The target is a DUF3151 domain-containing protein from Actinomycetota.

Target sequence: MSEERSIGLSSNGPPETVLPPPPEPLTEALAVAVGRDAVASVVAGYPTWSVAWAALGDHGRDDLERYAAYRVGYHRGLDLLRHSGWRGSGYVRWAFEPNRGFLRCLVGLRTAAEAIGEQDETERIDVFIDQLDPGWDRQTNLDANDAGDLS

Starting antibody Fv, with heavy and light chains each numbered sequentially: VH: QVQLVQSGGGLVQPGGSLRVSCAASGFTLSDAIMDWVRQAPGKGFEWVGRSLSKSLGYTTEYAASVRGRFTISRHTSEDLLYLELNTVKTEDTAVYFCARHHLVKRYGIKTLSGFDIWGQGTMVTVSS VL: DIQMTQSPSSVSASVGDRVIITCRASQGIKKKLAWYQQKPGRAPRLLIYDASKLLSGVPSRFSGRGSGTEFTLTINSLQPEDFATYYCQQYFDLPLTFGGGTKVEIK

All structures and binding effects here are computed estimates that only experiments could confirm.

## Round 1: Heavy 101

Would heavy His101 to Arg, in CDR-H3, strengthen the binder's grip?

Result: Yes, predicted binding is much stronger, and this variant becomes the parent, the base for further substitutions. Neither residue touches the target steadily, and heavy Lys105 loses a backbone hydrogen bond to target Ala147, so contacts don't explain the gain.

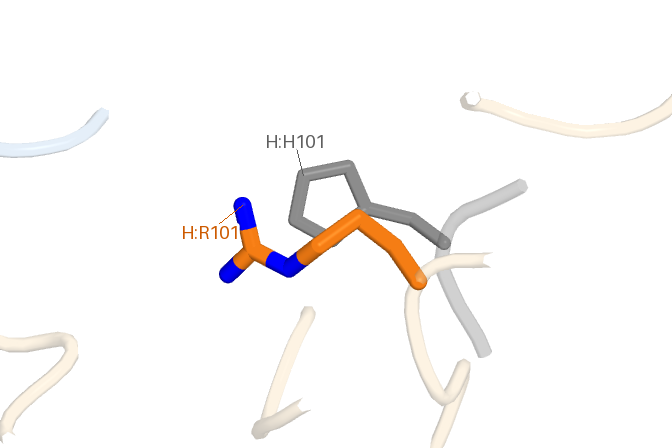
Heavy His101 to Arg, with the old side chain gray, the new one orange, and no target residue (blue in other close-ups) near enough to draw. Dashes in these pictures mark polar contacts in a single prediction; the description keeps to bonds found in a majority of the models.

## Round 2: Heavy 103 and light 49

Is heavy Leu103 to Ile, with light Tyr49 to Arg, an upgrade or a downgrade?

Result: A large predicted downgrade, so the parent stays. Leu103 in CDR-H3 and Tyr49 in the framework brush the target's tail, at Asp149 and Leu150 and at Gly148 respectively. The variant has no reliable pose, and neither substitution can be blamed alone.

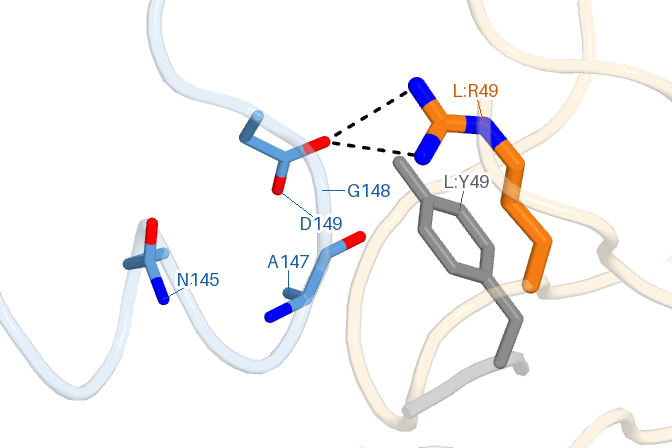
Light Tyr49 to Arg beside target Asn145, Ala147, Gly148 and Asp149.

## Round 3: Light 53

Could light Lys53 to Thr, in CDR-L2, boost affinity?

Result: No, predicted affinity falls sharply, and Lys53 stays. The lysine rests against target Asn145, while the variant cannot be placed confidently. Short, neutral threonine may lack the reach or charge for this acidic stretch.

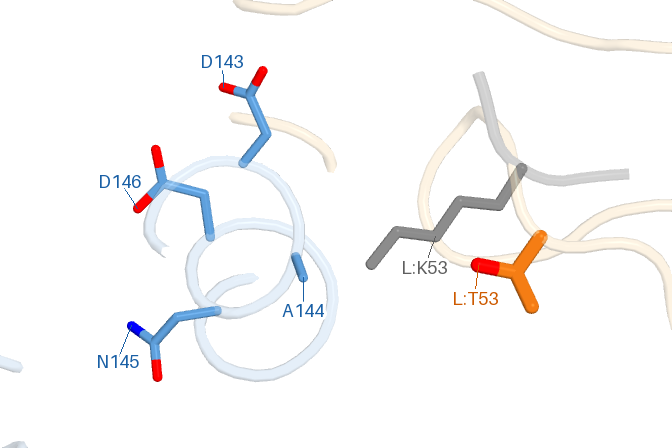
Light Lys53 to Thr near target Asp143, Ala144, Asn145 and Asp146.

## Round 4: Light 92

Would light Phe92 to Ile, in CDR-L3, tighten the grip?

Result: No, the modelled grip is far weaker, and the substitution is dropped. Phe92 lies against target His59 and shares a backbone hydrogen bond with target Gly35. Isoleucine yields no dependable pose, suggesting that histidine prefers a flat ring as its neighbor.

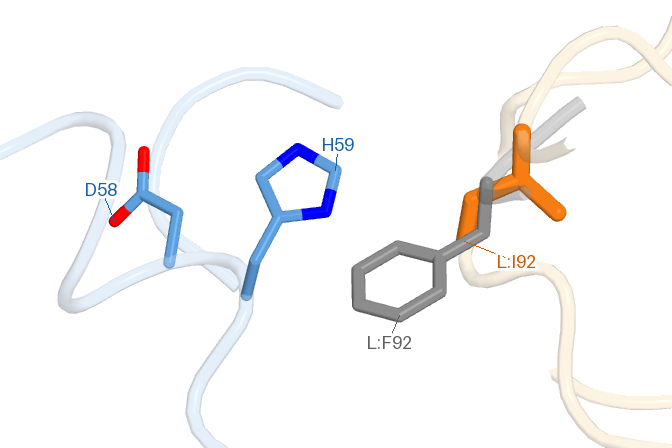
Light Phe92 to Ile beside target Asp58 and His59.

## Round 5: Heavy 104

Is heavy Val104 to Ile, in CDR-H3, a step up or down?

Result: A step up in predicted binding, and Ile104 joins the parent. Both residues graze target Gly148 and Leu150. The extra carbon may fill space better, though no new contact shows it.

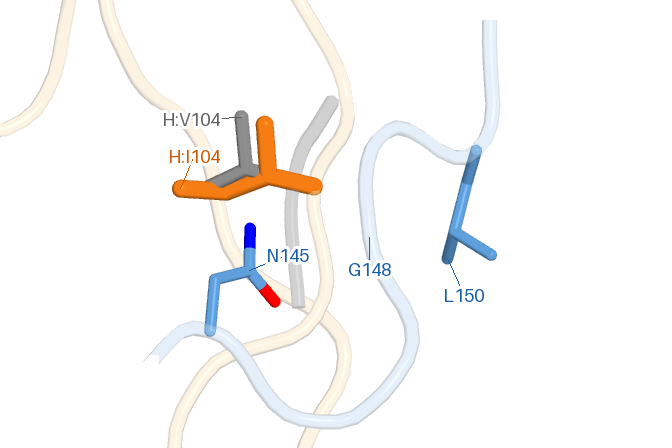
Heavy Val104 to Ile near target Asn145, Gly148 and Leu150.

## Round 6: Heavy 108

Could heavy Gly108 to Ala, in CDR-H3, raise affinity?

Result: No, computed affinity drops steeply, and glycine remains. Gly108 skims target Glu97, Arg100 and Asp146, whereas the variant finds no convincing pose. A methyl group may crowd this spot or hinder a bend that glycine allows.

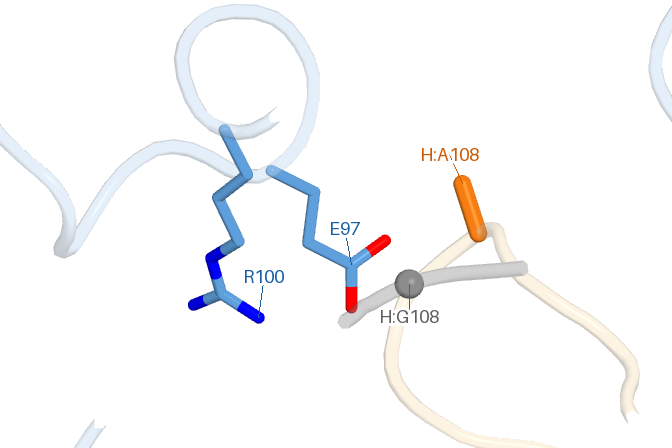
Heavy Gly108 to Ala, overlaid on the parent's pose, near target Glu97 and Arg100.

## Round 7: Heavy 103 and 107

Would heavy Leu103 to Pro and Tyr107 to Asp, both in CDR-H3, strengthen binding?

Result: No, predicted binding is far weaker, and neither is kept. Proline preserves the packing and backbone hydrogen bond with target Leu150 and also reaches Ser151. Tyr107 nestles against target Trp94, Arg104 and Leu142, hydrogen bonding to the Leu142 backbone, but aspartate retains only Trp94. Light Lys31 also loses its salt bridge to target Asp143. The missing ring is a plausible cause, though the pairing prevents a firm verdict.

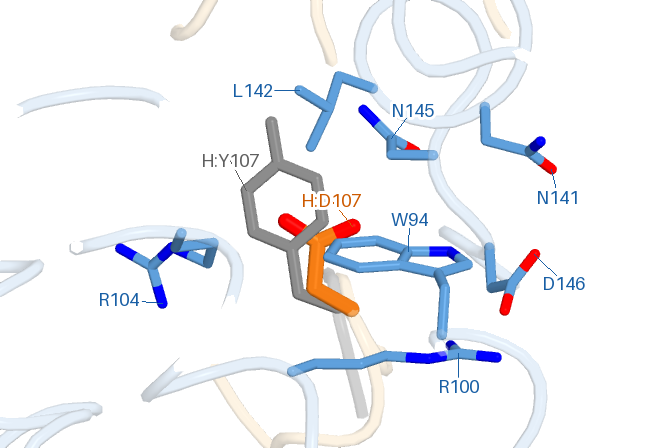
Heavy Tyr107 to Asp among target Trp94, Arg100, Arg104, Leu142 and their neighbors.

## Round 8: Light 92

Is light Phe92 to Asn an upgrade or a downgrade?

Result: A predicted downgrade, so Phe92 stays. Asparagine keeps the backbone bond to target Gly35 but loses the packing and hydrogen bond with His59. Light Lys30 and Lys31 lose their salt bridges to target Asp58 and Asp143, although light Lys53 gains a hydrogen bond to target Ala144. Together with round 4, this suggests the ring helps seat the light chain.

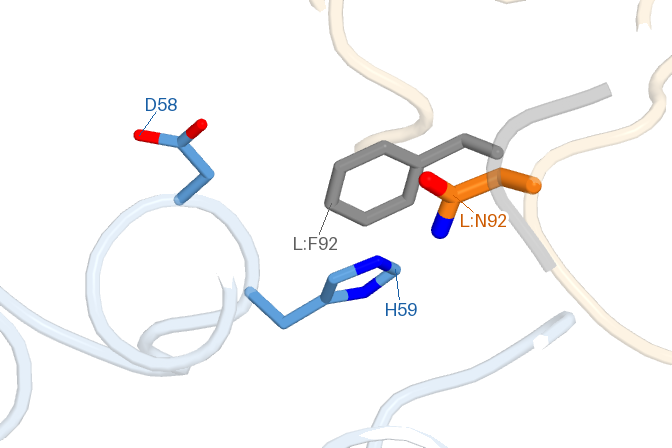
Light Phe92 to Asn beside target Asp58 and His59.

## Round 9: Heavy 112

Could heavy Leu112 to Asp, in CDR-H3, boost affinity?

Result: No, expected affinity is much lower, and the parent stands. Leucine lightly touches target Ala31 and Val32. Aspartate makes a backbone hydrogen bond with Ala31, but placing a charge against this nonpolar helix surface probably costs more than the bond returns.

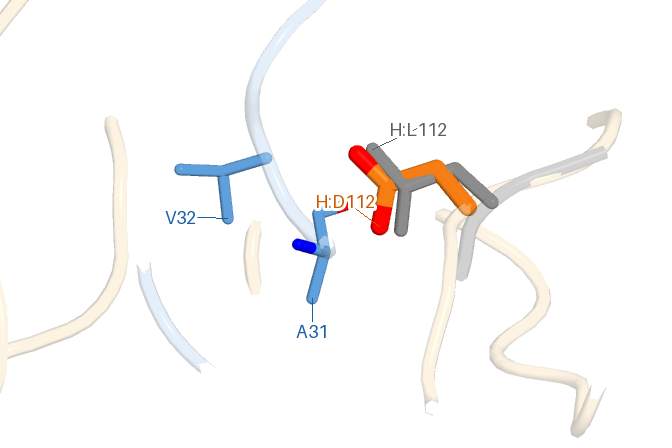
Heavy Leu112 to Asp beside target Ala31 and Val32.

## Round 10: Heavy 100

Would heavy Arg100 to Tyr, at the base of CDR-H3, improve the grip?

Result: No, the modelled grip weakens, and arginine is retained. It just reaches Ser151, the target's last residue, while tyrosine makes no lasting contact. The salt bridge from light Lys31 to target Asp143 also disappears. Positive charge may suit the acidic tail better.

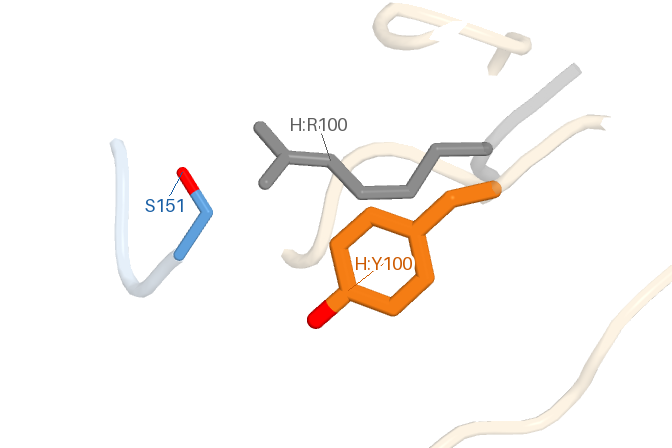
Heavy Arg100 to Tyr near target Ser151.

## Round 11: Heavy 107

Is heavy Tyr107 to Val a gain or a loss?

Result: A large loss in predicted binding, so Tyr107 stays. The variant has no trustworthy pose. Like aspartate, valine seems too short to span target Trp94, Arg104 and Leu142, and it has no hydroxyl to offer the Leu142 backbone.

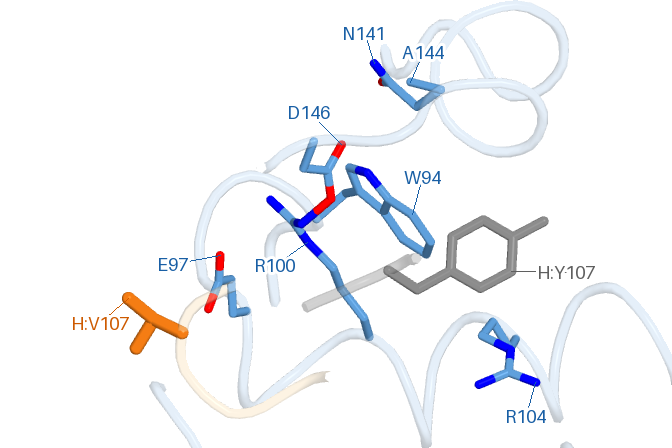
Heavy Tyr107 to Val, overlaid on the parent's pose, near target Trp94, Glu97, Arg100 and Arg104.

## Round 12: Heavy 109

Could heavy Ile109 to Gly, in CDR-H3, increase affinity?

Result: No, predicted affinity plunges, and isoleucine remains. It sits against target Thr27 and Val51, both in helices. Glycine gives no confident placement, perhaps because it removes that hydrophobic packing and loosens the loop.

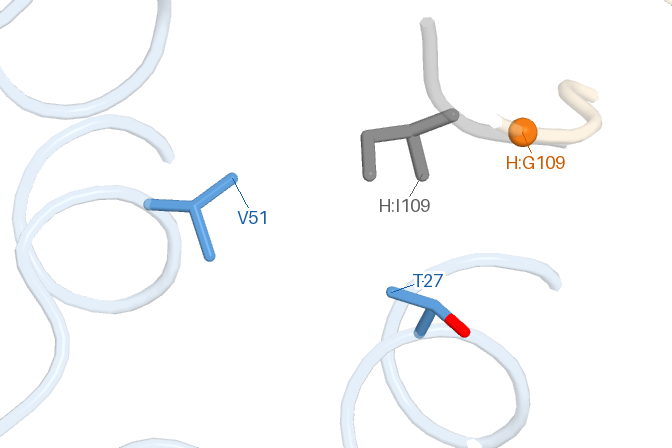
Heavy Ile109 to Gly, overlaid on the parent's pose, beside target Thr27 and Val51.

## Round 13: Heavy 103 and 106

Would heavy Leu103 to Met and Arg106 to Lys, both in CDR-H3, strengthen the grip?

Result: Yes, predicted binding improves, and both enter the parent. Methionine keeps leucine's packing and backbone bond with target Leu150. Lysine, like arginine, grazes target Asn145, and it also brushes Ala147. Heavy Ile33 and Leu112 settle onto target Val32, while heavy Ile109 leaves target Val51. The loop may fit better overall, but the credit belongs to the pair.

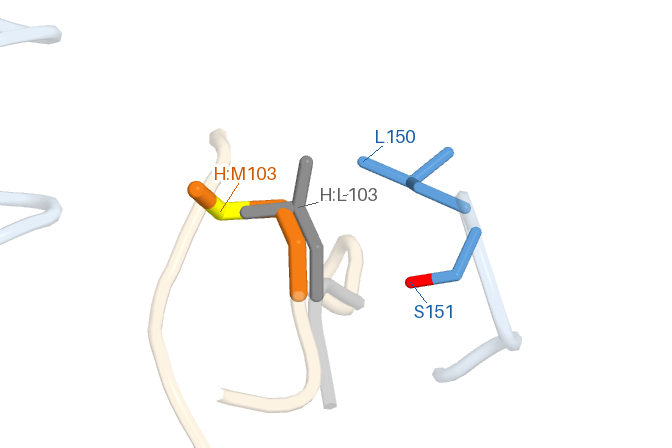
Heavy Leu103 to Met beside target Leu150 and Ser151.

## Round 14: Heavy 55 and light 93

Is heavy Ser55 to Phe (CDR-H2), with light Asp93 to Ser (CDR-L3), an upgrade or a downgrade?

Result: A predicted downgrade, and neither is kept. Ser55 only skims target Glu28, whereas phenylalanine leans on Glu24 and Pro25. Light Asp93 rests on target Gly35, but serine merely grazes Val34. The pose shifts: heavy Ile33 and Ser53 engage target Glu28, while heavy Ile33, Arg50 and Leu52 let go of target Val32. That trade looks unfavorable, whichever substitution drives it.

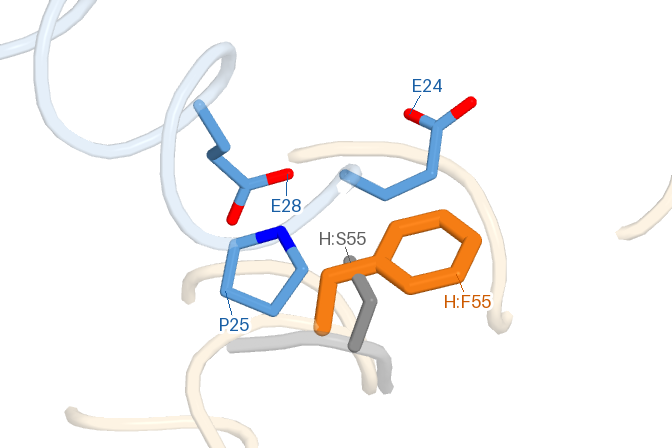
Heavy Ser55 to Phe near target Glu24, Pro25 and Glu28, with the parent overlaid on the new pose.

## The final design

The best design carries heavy His101 to Arg, Leu103 to Met, Val104 to Ile and Arg106 to Lys. It has a confidently modelled interface and is predicted to bind far better than the start.

Final sequences: VH: QVQLVQSGGGLVQPGGSLRVSCAASGFTLSDAIMDWVRQAPGKGFEWVGRSLSKSLGYTTEYAASVRGRFTISRHTSEDLLYLELNTVKTEDTAVYFCARRHMIKKYGIKTLSGFDIWGQGTMVTVSS VL: DIQMTQSPSSVSASVGDRVIITCRASQGIKKKLAWYQQKPGRAPRLLIYDASKLLSGVPSRFSGRGSGTEFTLTINSLQPEDFATYYCQQYFDLPLTFGGGTKVEIK

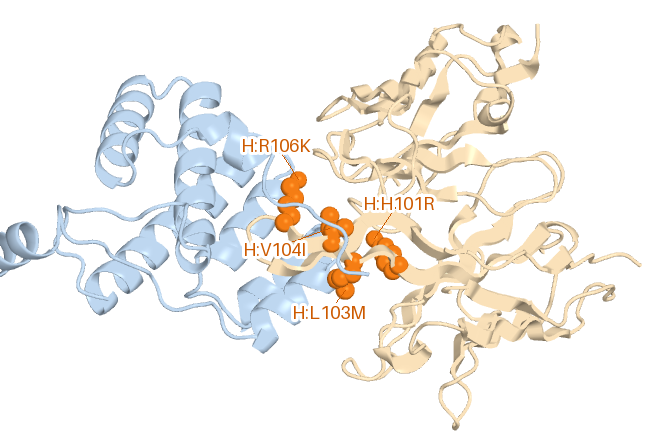
The final complex, with the target pale blue, the binder pale orange and the substituted side chains as orange spheres.

## What the target wants

The predictions favor aromatic rings at heavy 107, against target Trp94, Arg104 and Leu142, and at light 92, against target His59. Target Val32 suits a nonpolar cluster of heavy Ile33, Leu52, Leu56 and Leu112, with heavy Arg50 bonding to its backbone.

Along the target's tail, the models favor hydrophobic side chains at heavy 103 and 104, with arginines at heavy 100 and 101. Lysines suit the acidic surfaces: heavy 105 meets target Glu97, and light 30 and 31 meet target Asp58 and Asp143.

The predictions argue against removing either ring, enlarging heavy Gly108, stripping heavy Ile109, swapping light Lys53 for threonine, putting an acid at heavy 112, or trading the hold on target Val32 for contacts nearby.